Mutating a nanobody against a Frigoribacterium protein

A lone tryptophan sits on a strand of the target, a Regulator of ribonuclease activity B domain-containing protein from an unclassified Frigoribacterium. The site studied here takes in that strand, a nearby helix and the loop at the end of the sequence, which may represent just one domain. All structures and binding effects described here are computed, not measured.

Target sequence: MDTGLVVHLQRCAAQLVTRRELRDRFDLARTVTHSAGFPRRAAAERAAGELRSSGYDATVTRHGLLGADLRASREDALDDDRAVTFTREVFDVVQRAGGRYDGWSAEVVAEAQA

Starting nanobody: QVQLVESGGGLVQPGGSLRLSCAASGSISFGITSGWYRQAPGEQRESVASMINHKRIRYADSVKGRFTISRDNAKNTVALQMNSLKPEDTAVYYCHAAVIQHFEFQQYWGQGTQVTVSS

Residues are numbered sequentially along each chain, without an antibody numbering scheme. Of the nanobody's three binding loops, CDR3 lies against the target's helix and strands, while CDR1 and CDR2 meet its terminal loop around Val108. Each variant is made from the current lead, the best design so far, and compared with it. At first this is the starting nanobody.

The first variant combines F103V and F105Y in CDR3 and scores far below the current lead. The binder's Phe103 rests on target Ser35, Asp102, Gly103 and Trp104, and its backbone hydrogen-bonds to Gln15. Its Phe105 lies along the target helix at Gln15, Thr18, Arg19 and Leu22. Valine removes one ring and tyrosine adds a polar hydroxyl to the other, but the variant has no reliable pose, and their effects cannot be separated.

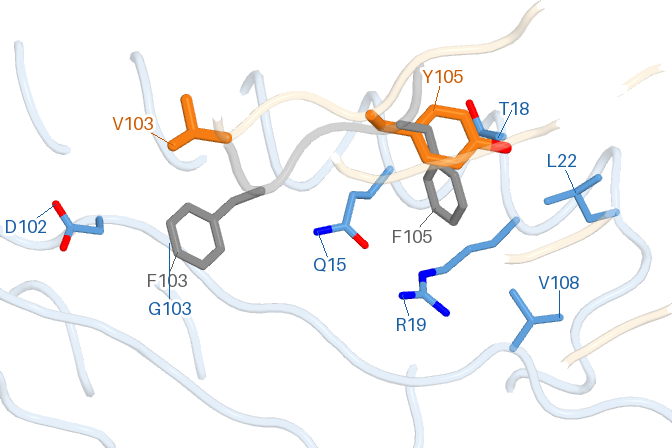
F103V and F105Y laid onto the earlier pose, with old side chains in gray, new ones in orange and target residues, including Gln15, Leu22 and Gly103, in blue. Dashes in these pictures mark polar contacts in a single prediction; a bond that most other predictions lack is treated as absent in the text.

I100F, also in CDR3, brings a large predicted loss. The original isoleucine packs against Ser105 on the target strand. Phenylalanine keeps the position hydrophobic while changing its shape, and with no dependable model of the complex, contacts cannot explain the result.

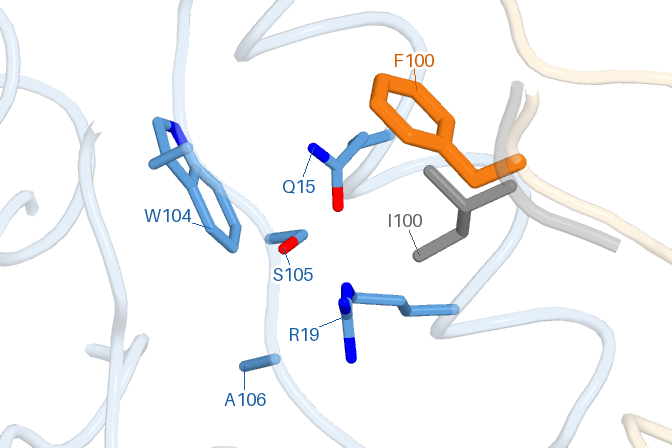
I100F laid onto the earlier pose, near target Gln15, Arg19 and Ser105.

With I100W, the design ranks far lower. A bulky indole replaces the branched chain that met target Ser105. This CDR3 may struggle to accommodate it, although the placement is too uncertain to show a clash.

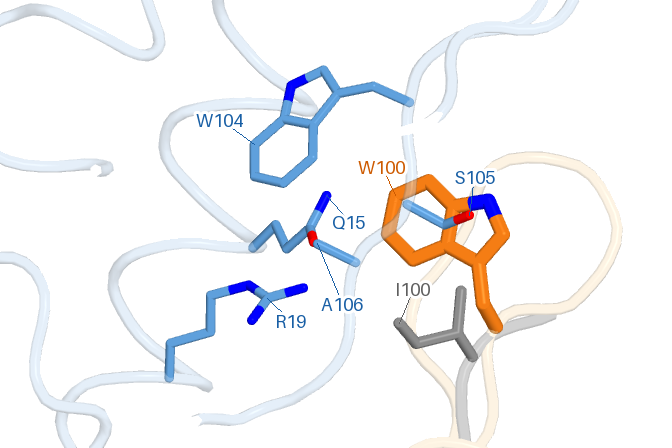
I100W beside target Gln15, Trp104 and Ser105.

I100N is predicted to bind more weakly than the current lead. Asparagine is near isoleucine in size but polar, so it may cover target Ser105 less well. That remains an inference, since this variant also lacks a trustworthy pose.

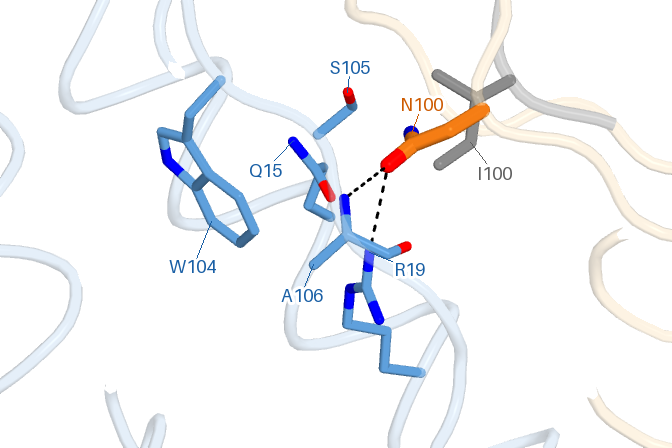
I100N with target Gln15, Arg19 and Ser105.

Pairing I32V in CDR1 with R58F in CDR2 gives a predicted loss. The binder's Ile32 touches target Val108, and valine shortens its reach. Its Arg58 packs against target Arg23, putting like charges close together. Phenylalanine removes that repulsion, but also arginine's ability to donate hydrogen bonds. No clear pose emerges to show which change matters.

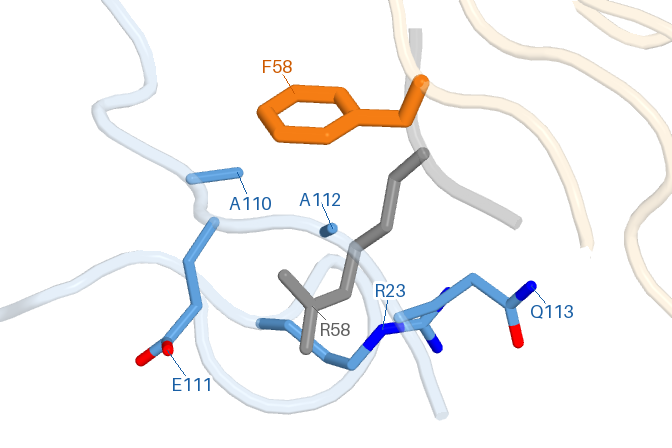
R58F near target Arg23, Glu111 and Gln113.

A variant carrying R58Y and V99T also ranks lower. Tyrosine offers target Arg23 an uncharged ring, while threonine adds polarity at a CDR3 position that had no stable contact with the target. The binding geometry is unresolved, and either mutation could be responsible.

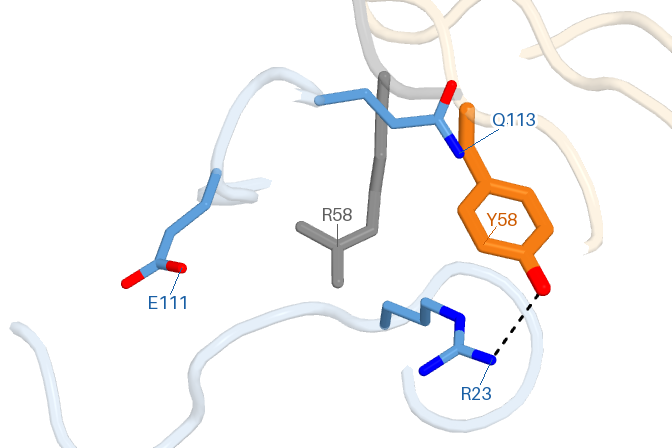
R58Y alongside target Arg23, Glu111 and Gln113.

F103L is predicted to destabilize the complex greatly, and the binder can no longer be placed with confidence. Leucine is hydrophobic, so greasiness alone does not seem to suffice. Target Gly103 has no side chain, and a flat ring probably covers the backbone there, beside Trp104, better than a branched chain can.

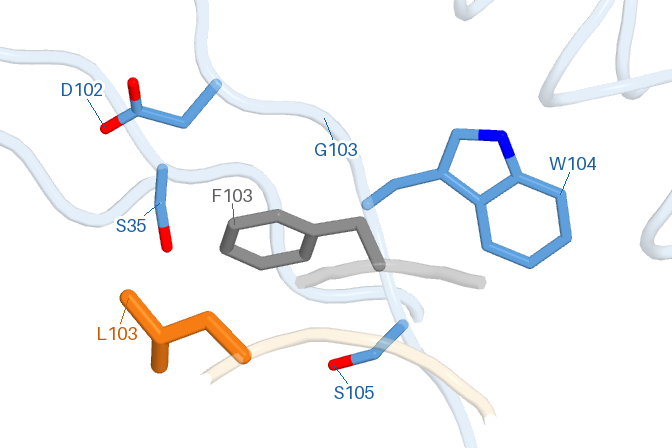
F103L laid onto the earlier pose, by target Ser35, Gly103 and Trp104.

Together, R58S and E104F score far below the current lead. Serine withdraws the long side chain from target Arg23, and phenylalanine removes the charge with which the binder's Glu104 forms a salt bridge to target Arg11. The pose is uncertain and the blame cannot be divided. None of these pairs gains from removing the charge at position 58, though none tests it alone.

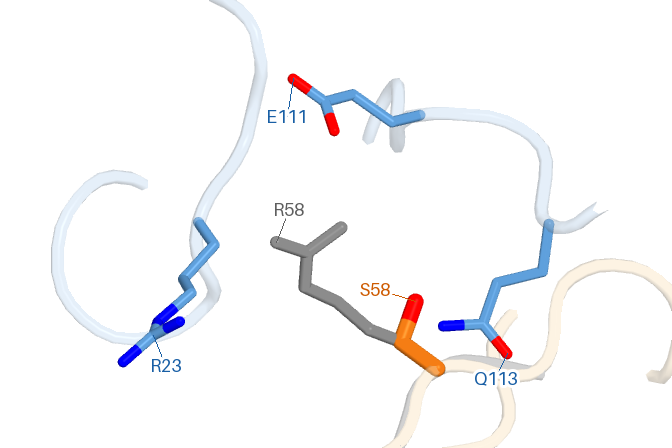
R58S laid onto the earlier pose, near target Arg23, Glu111 and Gln113.

R56T in CDR2 is predicted to bind more tightly. The arginine only grazes Ala110 and Ala112 in the target's terminal loop, whereas threonine packs against both. A compact side chain with a methyl group plausibly suits these small nonpolar residues better than a long, flexible, charged one. This variant becomes the current lead.

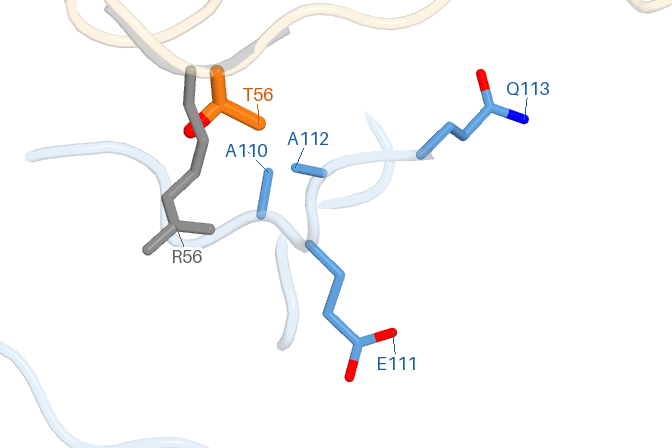
R56T against target Ala110, Glu111, Ala112 and Gln113.

H102N in CDR3 leaves the ranking essentially unchanged. Neither histidine nor asparagine makes a lasting contact with the target, which fits the lack of effect. The current lead keeps its histidine.

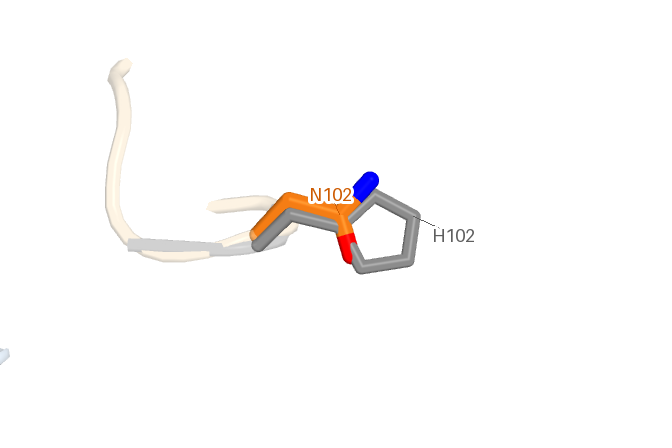
H102N, with no target residue close enough to be drawn.

The double mutation F103L and F105L produces a large predicted loss. The rings that covered the target's strands and helix both become leucines, and no convincing pose remains. F103L was already very costly alone, so little can be learned here about leucine at 105.

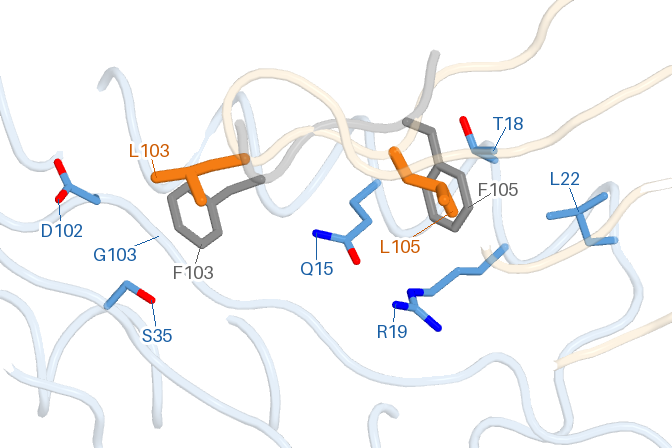
F103L and F105L among target Gln15, Thr18, Leu22 and Gly103.

On its own, I32V scores about level with the current lead and is not kept. The shorter side chain loses touch with target Val108, but the binder's Phe105 now reaches that residue, perhaps compensating. The binder's Lys64 also gains a hydrogen bond to the backbone of target Ala114, while its Arg58 stops packing on Arg23. This tolerance suggests that R58F was the costlier half of the earlier pair, although the background differs.

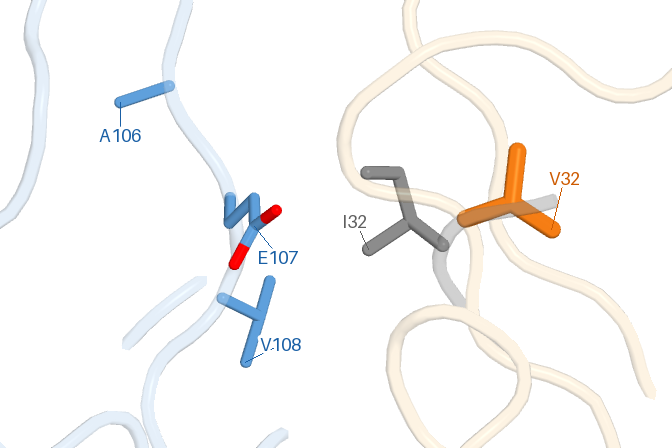
I32V next to target Ala106, Glu107 and Val108.

Combining I100Q with F103A ranks far lower. Glutamine puts a polar group where isoleucine met target Ser105, and alanine leaves just a methyl in place of the ring over Gly103 and Trp104. The model gives no firm placement, but the result agrees with the earlier losses from polarity at 100 and ring removal at 103.

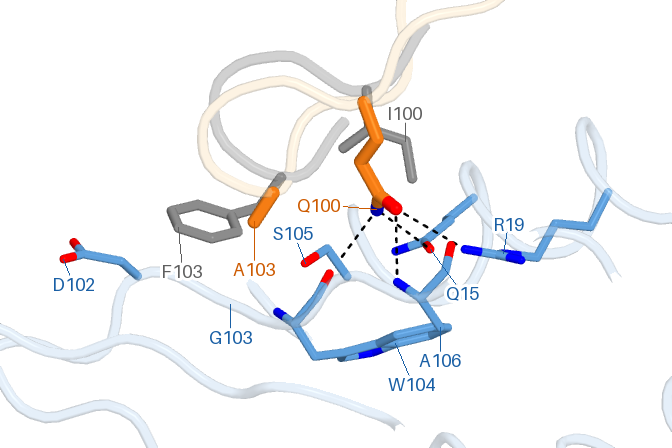
I100Q and F103A near target Gln15, Gly103, Trp104 and Ser105.

I100F together with H102N is predicted to stabilize the complex. Phe100 keeps the contact with target Ser105 and adds Gln15, spanning strand and helix, while Asn102 stays clear of the target. The binder's Phe105 gains target Val108, and its Arg58 and Glu104 lose their packing on Arg23 and Arg11, respectively. Both mutations enter the current lead.

The result shows how much context matters. I100F alone was a large predicted loss in the starting nanobody, and H102N alone was neutral. Asn102, the previously adopted Thr56, or both may allow the ring to settle, but these variants do not distinguish the possibilities.

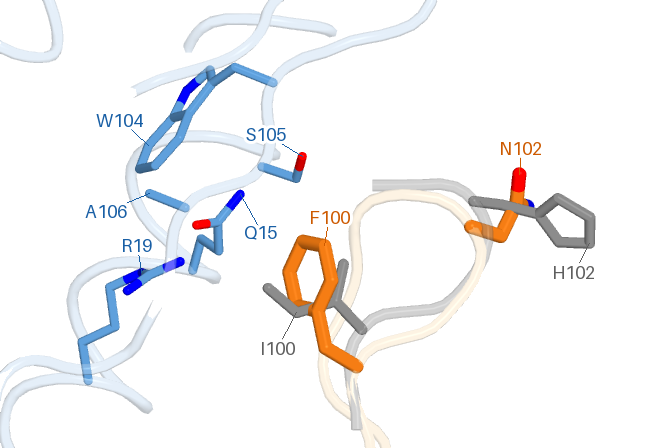
I100F and H102N, with target Gln15, Arg19 and Ser105.

A98R and F105V in CDR3 together score far below the current lead. Arg98 trades alanine's contact with target Leu22 for a salt bridge to Glu21, and the binder's Gln107 loses its own hydrogen bond to that glutamate. Val105 reaches only target Thr18, giving up Gln15, Arg19 and Val108. The new salt bridge and small gains elsewhere apparently cannot repay what is lost.

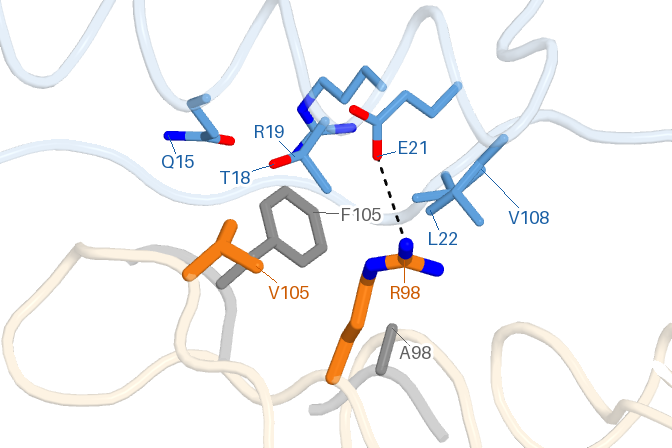
A98R and F105V by target Thr18, Glu21, Leu22 and Val108.

T33S in CDR1 with Q107K in CDR3 yields a predicted gain. Serine touches target Leu22 as threonine did. Lysine turns glutamine's hydrogen bond with target Glu21 into a salt bridge and also packs on Thr18. Elsewhere, the binder's Arg58 hydrogen-bonds to the Leu22 backbone and returns to Arg23, its Glu104 packs on Arg11 again, and its Lys64 leaves Gln113. The charge pair is an attractive explanation, though neither mutation is tested alone. The current lead takes both.

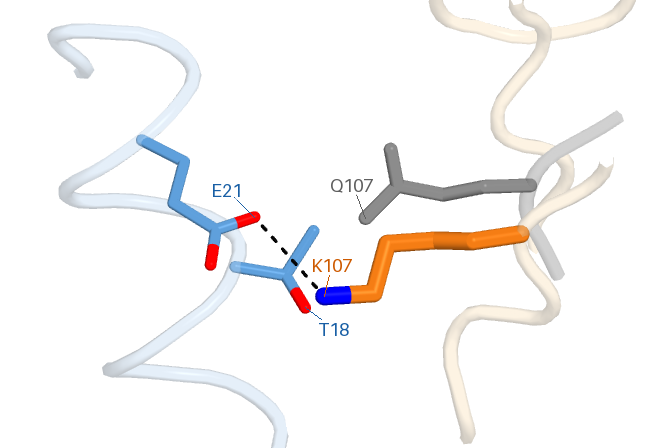
Q107K with target Thr18 and Glu21.

G31I in CDR1 ranks higher and is carried into the current lead. The contacts do not explain why: neither glycine nor isoleucine holds a contact with the target, the binder's Ser33 leaves target Leu22, and its Glu104 loses both packing and salt bridge with Arg11. Replacing a flexible glycine may help set the shape of the loop, but that is conjecture.

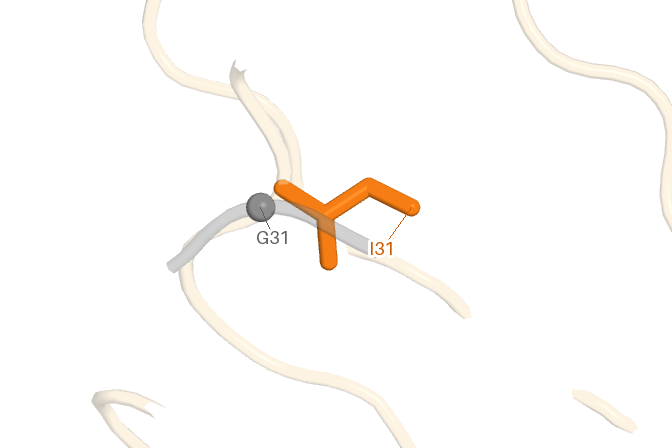
G31I, with no target residue within drawing range.

A variant with Y59E in CDR2 and F105I is predicted to bind much more weakly. The backbone hydrogen bond from the binder's Tyr59 to target Gln113 disappears with glutamate. Ile105 still meets Gln15, Thr18 and Arg19 on the target helix but falls short of Val108. Either loss could matter, and the binder's renewed contacts, Glu104 with Arg11 and Lys107 with Thr18, do not offset them.

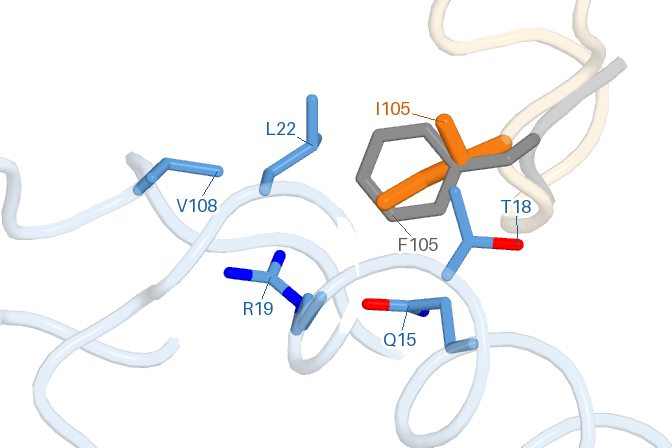
F105I among target Gln15, Thr18, Arg19 and Val108.

F105V alone is predicted to destabilize the complex severely. Valine keeps target Gln15 and Thr18 but misses Arg19 and Val108, and the binder's Phe103 loses its backbone hydrogen bond to Gln15, despite some added packing elsewhere. The ring at 105 therefore seems both to link helix and terminal loop and to steady its own stretch of CDR3. Its removal could account for much of the earlier loss with A98R.

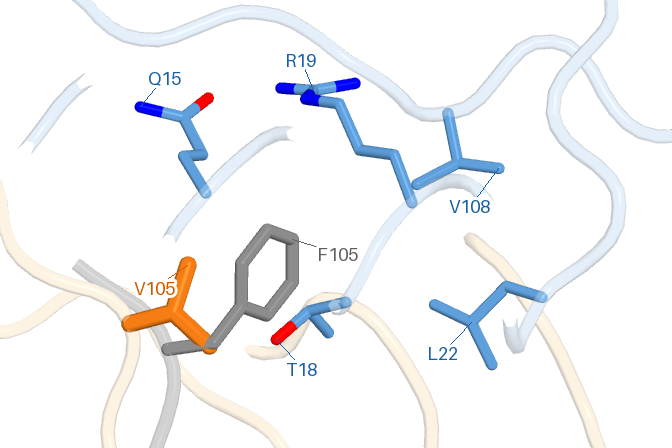
F105V facing target Gln15, Thr18, Arg19 and Val108.

The best design overall carries G31I, T33S, R56T, I100F, H102N and Q107K. It ranks far higher than the starting nanobody, and its interface is modelled with confidence.

Final nanobody: QVQLVESGGGLVQPGGSLRLSCAASGSISFIISSGWYRQAPGEQRESVASMINHKTIRYADSVKGRFTISRDNAKNTVALQMNSLKPEDTAVYYCHAAVFQNFEFQKYWGQGTQVTVSS

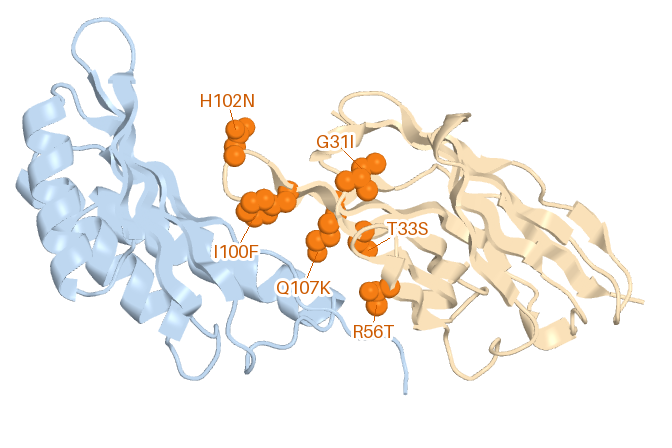
The whole final complex, with the target in pale blue, the binder in pale orange and side chains that differ from the start as orange spheres.

Against this target, the predictions favor a CDR3 built around phenylalanines. The binder's Phe103 covers the strand surface at Gly103 and Trp104, and its Phe105 reaches from the helix to Val108. Every variant that replaces either scores far lower, so smaller aliphatic residues are best avoided at both. Phenylalanine at 100 adds a link between target Gln15 and Ser105, but is favored only in the company of Thr56 and Asn102. Tryptophan and polar amides fare poorly there in the backgrounds tried.

Around this core, the predictions favor a compact threonine at binder position 56 against target Ala110 and Ala112, isoleucine at 31 away from direct contact, and lysine at 107 opposite Glu21, adopted along with Ser33. The binder's Ile32, Ile52 and Asn53 gather around target Val108, and its Tyr59 holds Gln113 through the backbone. Its Arg58 seems worth keeping despite the nearby Arg23, since in the final model it hydrogen-bonds to the backbones of target Leu22 and Glu111. The salt bridge to target Arg11 appears dispensable, and a new charge pair looks like a poor trade for aromatic packing.